Client: My target is an SH3 domain-containing protein from an unclassified Sarcina, possibly just one domain of it.

Target: MSEFENNENIINDEELDEVAGGRGSSHHWKTVTCHVQRGYLALRSAPAYKRENELDQIYNGHQFKIRPDKRSGAYVWSKYHGIEGWTNSNYSR

Starting nanobody: QVQLVESGGGLVQAEGSLRLSCLVSGDVSGINFIGWYRQAPGKQREFVARIFWNDRILYADSVRGRFTISKDNSKKTLYLQMGSLQPEDTAVYYCRLGSGGEYWGQGTQVTVSS

Structure prediction before any mutation:
Amino acid sequence: MSEFENNENIINDEELDEVAGGRGSSHHWKTVTCHVQRGYLALRSAPAYKRENELDQIYNGHQFKIRPDKRSGAYVWSKYHGIEGWTNSNYSR
Amino acid sequence: QVQLVESGGGLVQAEGSLRLSCLVSGDVSGINFIGWYRQAPGKQREFVARIFWNDRILYADSVRGRFTISKDNSKKTLYLQMGSLQPEDTAVYYCRLGSGGEYWGQGTQVTVSS
């Protein structure tokens, strides 16, 4: 219960700065699955780890869409529930 | 522990209005946002409106100007005032609380007839 009050369950892992280079030049959405050990993967309005930029929360095993060709650091342009934003690509495949 | 119960759905004529309510019960801490989502037949669930922990509000483009989200903390109730309803707004509307856990209501049906 109390661990819901902070984002330590997942957000620290989202600060990884290493990103595989973008693949594909198409503007097509690719479906990926969220893989987190606990907590959630944040959909963010900017490609940075800040609570103020969290738009939505994606839970383990849930699917969402990414643009593999649109990246910033570890973050990839994503769409979940009809909202576009950034997710840390280390937590999806 | 946490329950979200939506109410206020129903059948309404195009250009009509409805107000949805979502009663939040149970012990919730660390709320990041609370909001409304909807799922039309044959479509994926999509975001409608959201209030963040710092009271910032976000709307989907398709509802901006027609829908108003609000909350009453003393009643632990989230509201969605829906105006200028159109047939494409027909969906099951879900209340969702983002607090690091997965909390959804059971949904309330809104049907807008042409």
């Amino acid at each position: 219960m109390s661990e819901f009050e902070n984002n330590e369950n997942i957000i620290n892992d989202e600060e990884l700065d290493e990103v595989a280079g973008g693949r594909g030049s198409s503007h097509h959405w690719k479906t990926v699955t969220c893989h987190v050990q606990r907590g959630y993967l944040a959909l963010r309005s900017a490609p940075a780890y800040k609570r103020e930029n969290e738009l939505d929360q994606i839970y383990n095993g849930h699917q969402f869409k990414i643009r593999p060709d649109k990246r910033s650091g570890a973050y990839v342009w994503s769409k979940y529930h009809g909202i576009e934003g950034w997710t840390n690509s280390n937590y999806s495949r | 522990q946490v329950q979200l119960v939506e109410s206020g759905g129903g059948l309404v004529q195009a250009e009509g209005s409805l107000r949805l309510s979502c009663l939040v019960s149970g012990d919730v801490s660390g709320i990041n946002f609370i909001g409304w989502y909807r799922q039309a037949p044959g479509k994926q669930r999509e975001f409608v409106a959201r209030i963040f922990w710092n009271d910032r509000i976000l709307y989907a483009d398709s509802v901006r100007g027609r829908f108003t989200i609000s909350k009453d903390n003393s009643k632990k109730t989230l509201y969605l005032q829906m105006g200028s309803l159109q047939p494409e707004d027909t969906a099951v509307y879900y209340c969702r609380l983002g607090s690091g856990g997965e909390y959804w209501g059971q949904g309330t049906q809104v049907t807008v007839s042409s």

Where is the site?

Consultant: It spans the target's strand residues Tyr40, Leu55, Asp56, Gln57, His62 and Ile83, and loop residues including Gly39, Arg51, Glu52, Glu54, Tyr59 and His81. Numbering runs sequentially along each chain, without an antibody scheme. All structures and binding outcomes here are computed, not measured.

Client: Is the candidate L58K/G98Q predicted to bind more strongly or more weakly than the starting nanobody?

Consultant: More weakly. Leu58 in CDR2 grazes the target's Leu55 and Ile83, and Gly98 in CDR3 grazes its Gln57 and Tyr59. The candidate has no reliable pose, so neither replacement can be singled out.

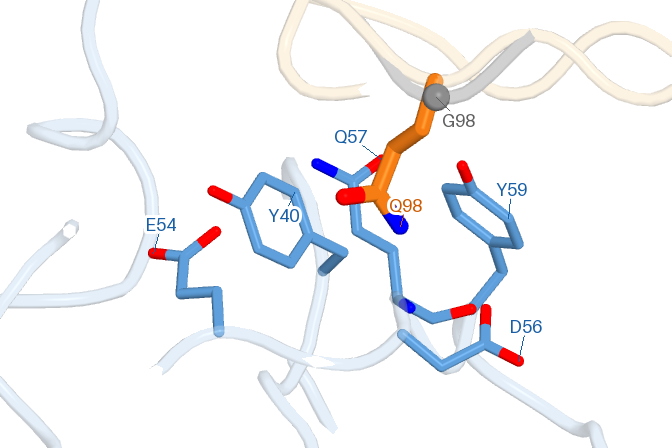
G98Q overlaid on the earlier pose near target Gln57 and Tyr59, with the old side chain gray, the new orange and target residues blue. In every panel, a dashed line is a polar contact in that particular model; the description keeps to bonds found in a majority of the models.

Client: Does L58M/G100E damage binding?

Consultant: No, predicted binding improves greatly. Met58 packs against the target's Leu55 and Ile83, perhaps because its flexible chain fits that hydrophobic patch. In CDR3, Glu100 gives up glycine's backbone hydrogen bond to target Gln57, while binder Asn32 and Ser99 gain bonds to target Tyr40 and Tyr59. The credit is shared, and this candidate becomes the current lead.

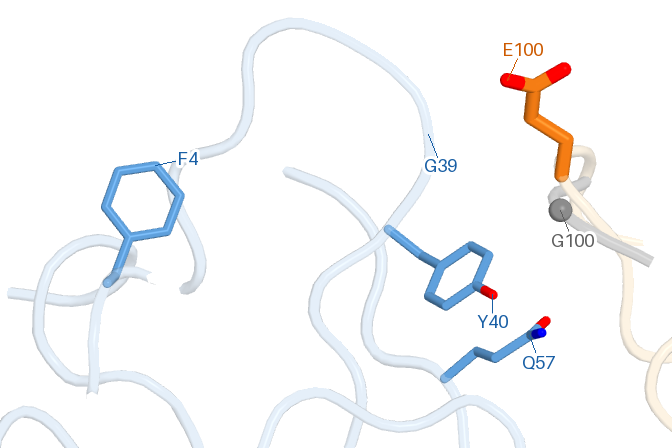
G100E beside target Gly39, Tyr40 and Gln57.

Client: Following M58I, how does the binder compare with the current lead?

Consultant: It is predicted to bind far worse. Methionine rests on the target's Leu55 and Ile83, whereas isoleucine only brushes Leu55. Both are hydrophobic, so the shorter, branched side chain probably lacks the reach.

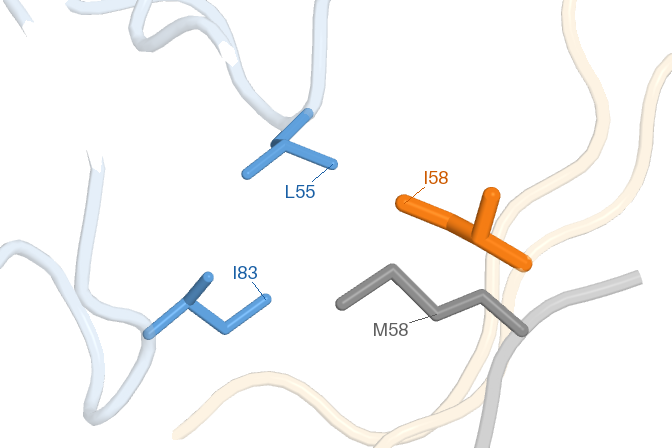
M58I beside target Leu55 and Ile83.

Client: Is F33Q/G98A/G101I a stronger or weaker binder?

Consultant: A stronger one in the predictions, and all three replacements carry forward. In CDR1, Gln33 trades phenylalanine's packing on the target's Asp56 and Gln57 for a hydrogen bond to Gln57, a natural pairing of amides. Ala98 adds packing on target Gln57 and Tyr59, while Ile101 loses a backbone bond to Tyr59. Their separate contributions are unknown.

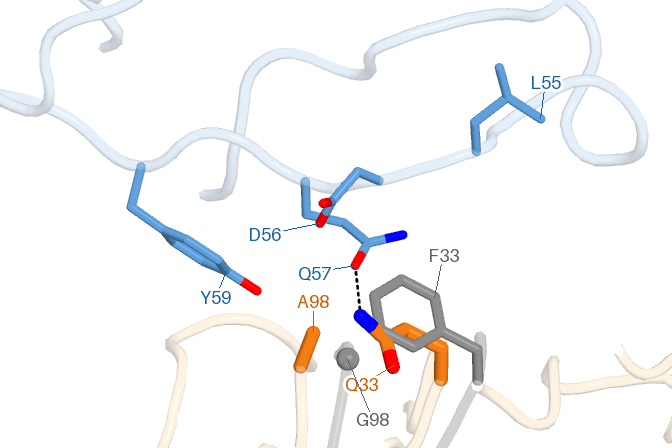
F33Q and G98A near target Asp56, Gln57 and Tyr59.

Client: Does M58I harm binding in this new background?

Consultant: Yes, predicted binding again suffers badly. Isoleucine loses methionine's packing on the target's Leu55 and Ile83, which reinforces the case for reach.

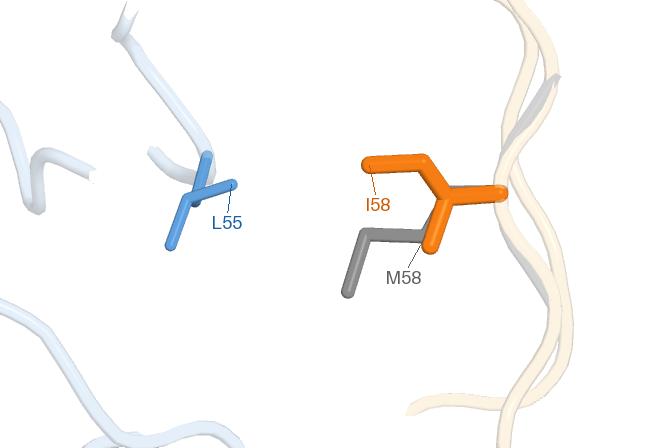
M58I beside target Leu55, with the old binder overlaid on the new pose.

Client: How does Q33L/A98G/I101G compare with the current lead?

Consultant: Its modelled binding is far worse. Leu33 packs on the target's Gln57 but cannot hydrogen-bond through its side chain, and Gly98 loses alanine's packing on Gln57 and Tyr59. The two glycines may also loosen CDR3, though no single cause is isolated.

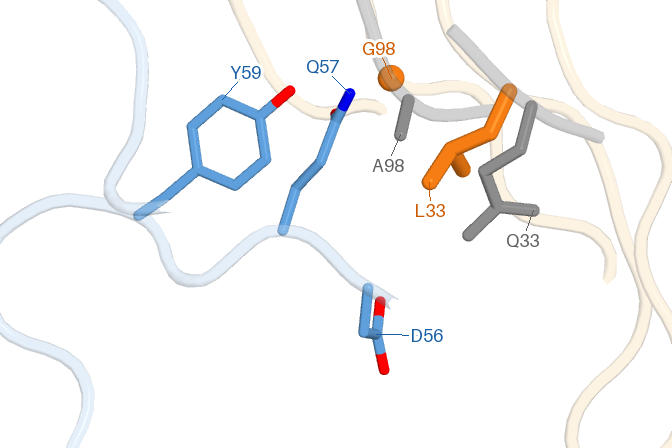
Q33L and A98G near target Asp56, Gln57 and Tyr59.

Client: Does R50L make a stronger binder or a weaker one?

Consultant: A stronger one, as computed, and it becomes the current lead. Arg50 in CDR2 forms a salt bridge with the target's Asp56 and a hydrogen bond to its Leu55 backbone; leucine only skims Leu55 and Ile83. Binder Gln33 and Arg96 gain contacts with target Gln57, although Met58 eases off Ile83. Since Arg96 already pairs with Asp56, a second bulky arginine may cost more than it contributes.

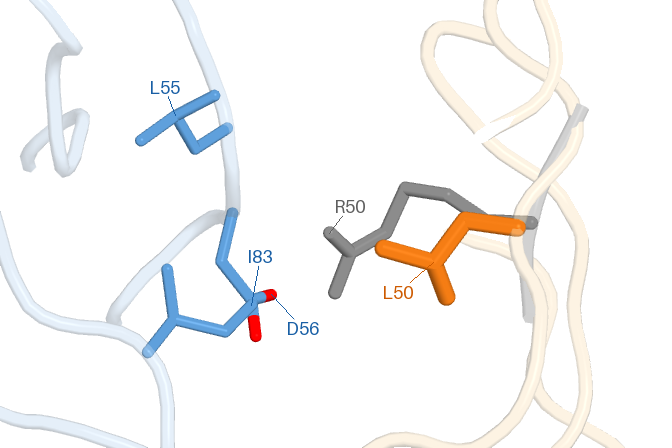
R50L beside target Leu55, Asp56 and Ile83.

Client: Does F52L/M58L/E100S damage binding?

Consultant: Yes, the predicted loss is large. In CDR2, Leu52 loses phenylalanine's packing on the target's Leu55, and Leu58 no longer reaches its Ile83. Ser100 drops glutamate's hydrogen bond to the target's Gly39 backbone. Binder Gln33 also shifts from target Gln57 to Leu55 and Asp56. This candidate alone cannot apportion the blame.

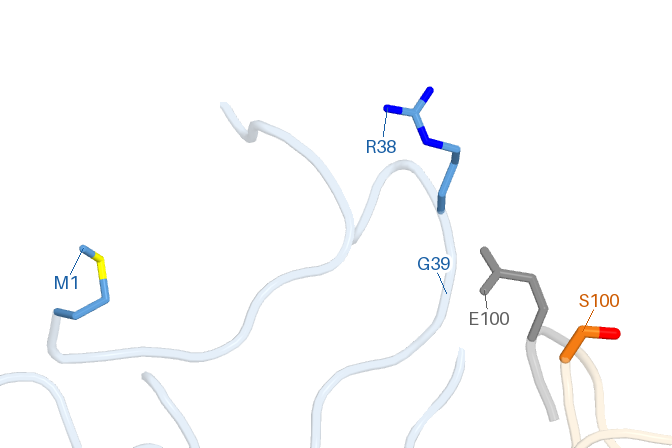
E100S near target Arg38 and Gly39.

Client: How does the binder fare after E102T?

Consultant: Far worse, by prediction. Glu102 in CDR3 lies against the target's Tyr59 and hydrogen-bonds to its His62. Threonine yields no dependable pose, and may be too short to make both contacts.

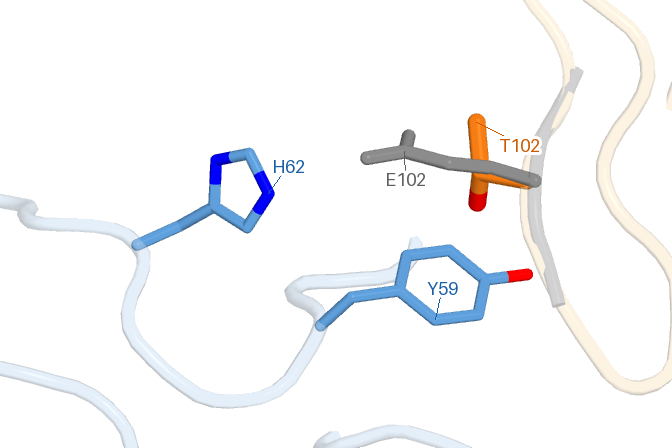
E102T overlaid on the earlier pose near target Tyr59 and His62.

Client: Is L50F/S99G stronger or weaker than the current lead?

Consultant: It is expected to bind much more weakly, and its pose is uncertain. Leu50 sits lightly by the target's Leu55 and Ile83, and Ser99 bonds through its backbone to target Tyr59. Phenylalanine might crowd the interface, or glycine might make the loop too mobile.

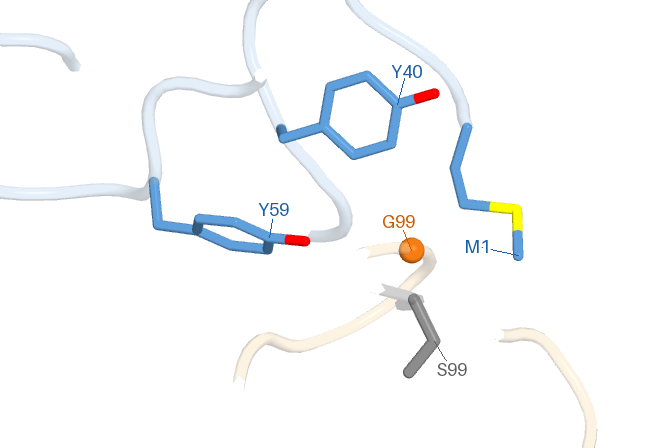
S99G overlaid on the earlier pose near target Tyr40 and Tyr59.

Client: Does E100S alone hurt binding?

Consultant: No, predicted binding is about the same, and the current lead stays. The bond to the target's Gly39 backbone goes, while binder Asn32 gains one to target Tyr40. Glutamate appears dispensable, which points to the leucines in F52L/M58L/E100S as the likelier problem.

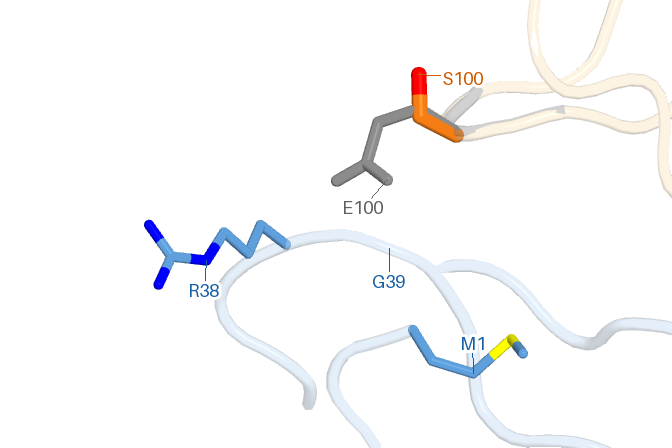
E100S beside target Arg38 and Gly39.

Client: Where does F52I/S99V stand against the current lead?

Consultant: Its computed binding is far worse, with no trustworthy pose. Isoleucine removes the ring that rests on the target's Leu55, and valine's branching could distort the backbone that bonds to its Tyr59. Either could be responsible.

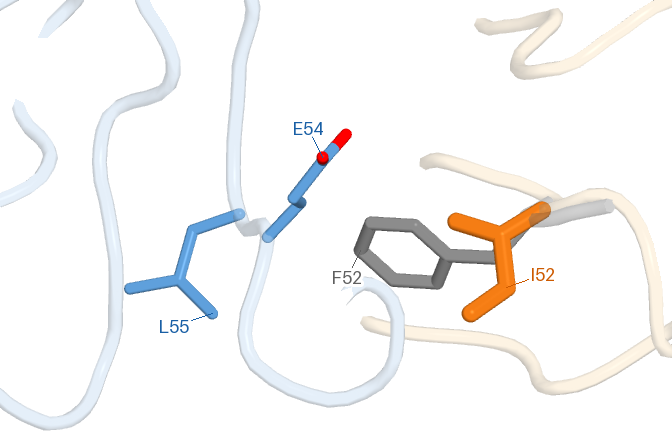
F52I overlaid on the earlier pose near target Glu54 and Leu55.

Client: Is the candidate I31L/F52L/I101R stronger or weaker?

Consultant: Much weaker in the predictions, without a settled pose. Ile31 in CDR1 and Ile101 only brush the target's Arg51 and Tyr59, respectively. Phe52 has the firmer contact, on target Leu55, so its loss is a suspect, though not isolated here.

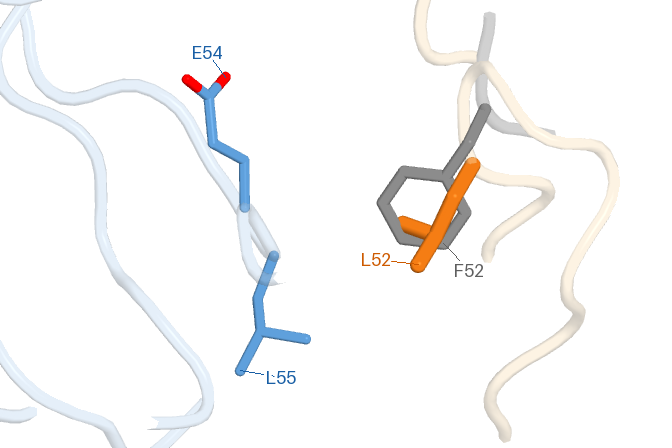
F52L beside target Glu54 and Leu55.

Client: Does L50G damage binding?

Consultant: No, predicted binding improves, and Gly50 carries forward. Leucine's faint contacts with the target's Leu55 and Ile83 vanish. However, binder Phe52 gains packing on target Glu54, Arg56 bonds to the Glu54 backbone, and Asn32 bonds to target Tyr40. From arginine to leucine to glycine, less bulk seems to let the neighbors settle onto the target.

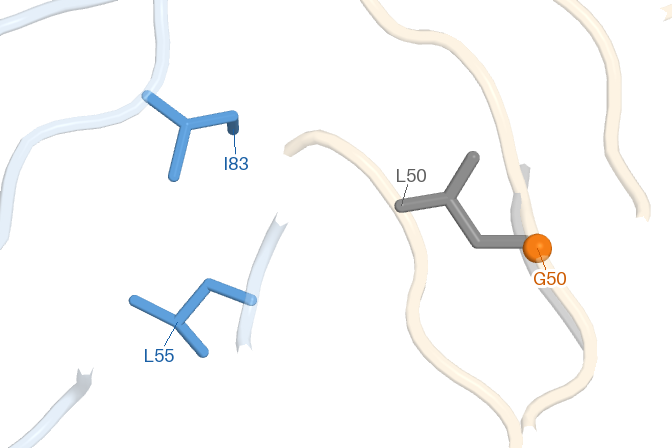
L50G beside target Leu55 and Ile83.

Client: How does N54T/R56S compare?

Consultant: It is predicted to bind worse. In CDR2, Asn54 grazes the target's Glu52 and Arg56 bonds to its Glu54 backbone; neither replacement keeps a lasting contact. Binder Phe52 and Trp53 also lose packing on those glutamates. A long, positive side chain plausibly suits this acidic stretch, but the two effects are not separated.

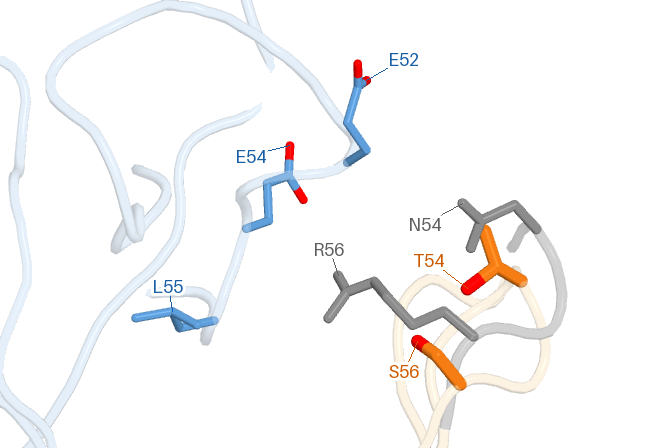
N54T and R56S near target Glu52, Glu54 and Leu55.

Client: Is F52D/E100L/E102M a stronger or weaker binder?

Consultant: Far weaker as modelled, with no reliable pose. Aspartate would put a negative charge where a ring packs on the target's Glu54 and Leu55. Leu100 and Met102 lack the carboxylates that bond to target Gly39 and His62. These changes may compound.

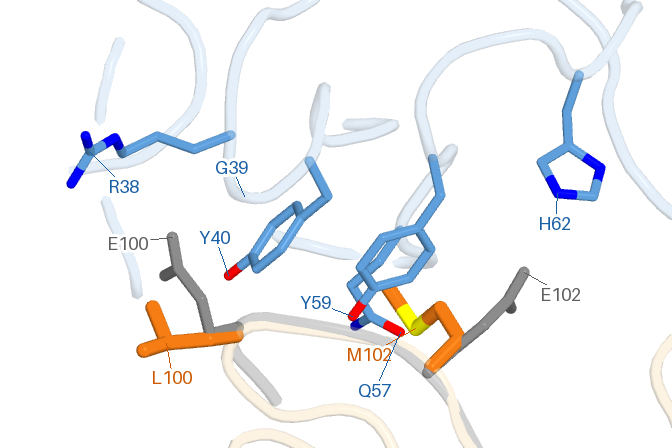
E100L and E102M overlaid on the earlier pose near target Gly39, Tyr59 and His62.

Client: Does Q33K/R96P/I101V harm binding?

Consultant: Yes, predicted binding falls sharply and the pose is unresolved. In the current lead, Gln33 bonds to the target's Gln57, and Ile101's backbone to its Tyr59. Arg96 in CDR3 forms the salt bridge to target Asp56 and also bonds to Gln57. Proline can do neither and restricts the backbone, making it a likely but unconfirmed cause.

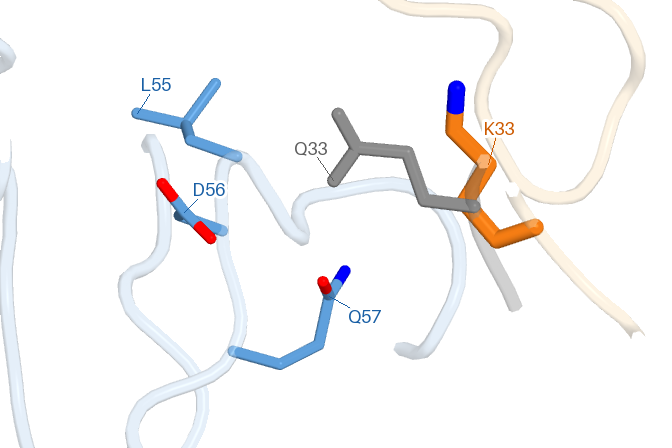
Q33K overlaid on the earlier pose near target Leu55, Asp56 and Gln57.

Client: Following W53N, how does the binder compare?

Consultant: Its expected binding is far worse, and no convincing pose emerges. Trp53 in CDR2 lies against the target's Arg51 and Glu52. A broad aromatic face suits those long side chains, and asparagine probably offers too little surface.

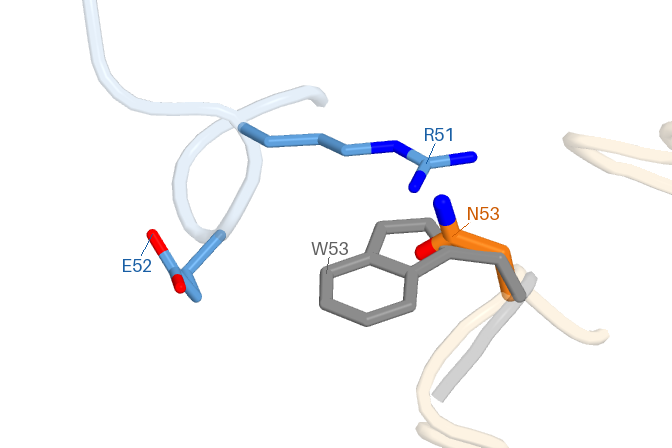
W53N overlaid on the earlier pose near target Arg51 and Glu52.

Client: Is F52L alone stronger or weaker than the current lead?

Consultant: Much weaker, by prediction. Leucine only skims the target's Glu54 and Leu55, where phenylalanine packs, and binder Arg56 loses its bond to the Glu54 backbone. New contacts from binder Asn32 and Gln33 do not compensate. The flat ring seems to matter beyond its hydrophobicity.

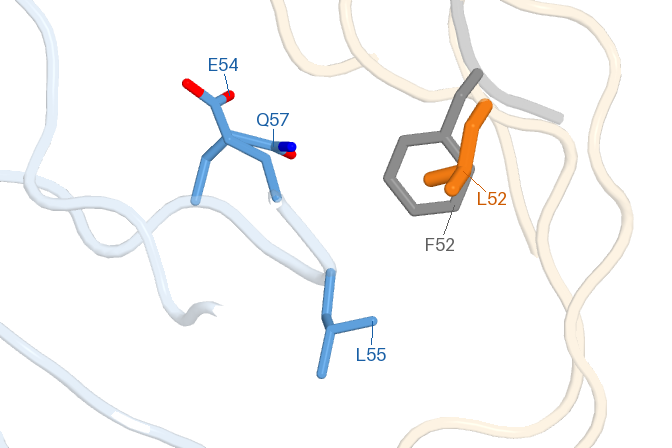
F52L beside target Glu54, Leu55 and Gln57.

Client: Which design comes out best overall?

Consultant: The one carrying F33Q/R50G/L58M/G98A/G100E/G101I. It is predicted to bind far better than the starting nanobody, with a confidently modelled interface.

Final design: QVQLVESGGGLVQAEGSLRLSCLVSGDVSGINQIGWYRQAPGKQREFVAGIFWNDRIMYADSVRGRFTISKDNSKKTLYLQMGSLQPEDTAVYYCRLASEIEYWGQGTQVTVSS

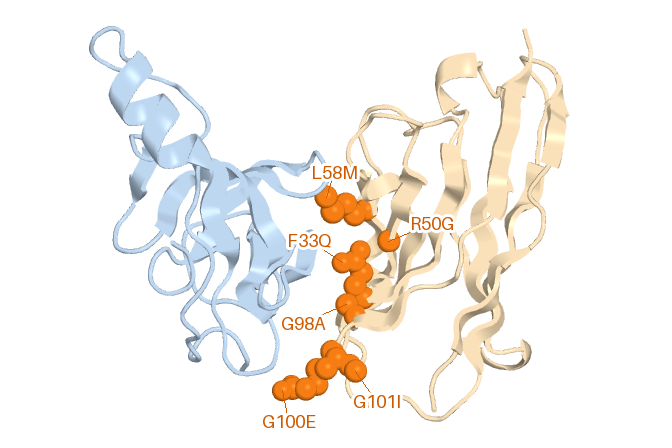
The final complex, with the target pale blue, the binder pale orange and side chains that differ from the start as orange spheres.

Client: What does this target want from a binder?

Consultant: The predictions favor aromatic rings at binder positions 52 and 53, covering the target's Arg51, Glu52, Glu54 and Leu55. They favor methionine at 58 to reach target Leu55 and Ile83, glutamate at 102 for target Tyr59 and His62, and glycine at 50, apparently to leave room. Position 100 accepts serine or glutamate.

With less direct evidence, they favor binder Arg96 against target Asp56, Gln33 and Ala98 against target Gln57, and Arg56 against target Glu54. The nanobody's framework residues Tyr37, Arg45, Phe47 and Trp104 contact the target's His81, although no candidate tests them.

Avoid shrinking the rings at 52 and 53, shortening the side chains at 58 or 102, or adding bulk at 50. Here the predictions reward shape and reach, and even a salt bridge can be worth giving up.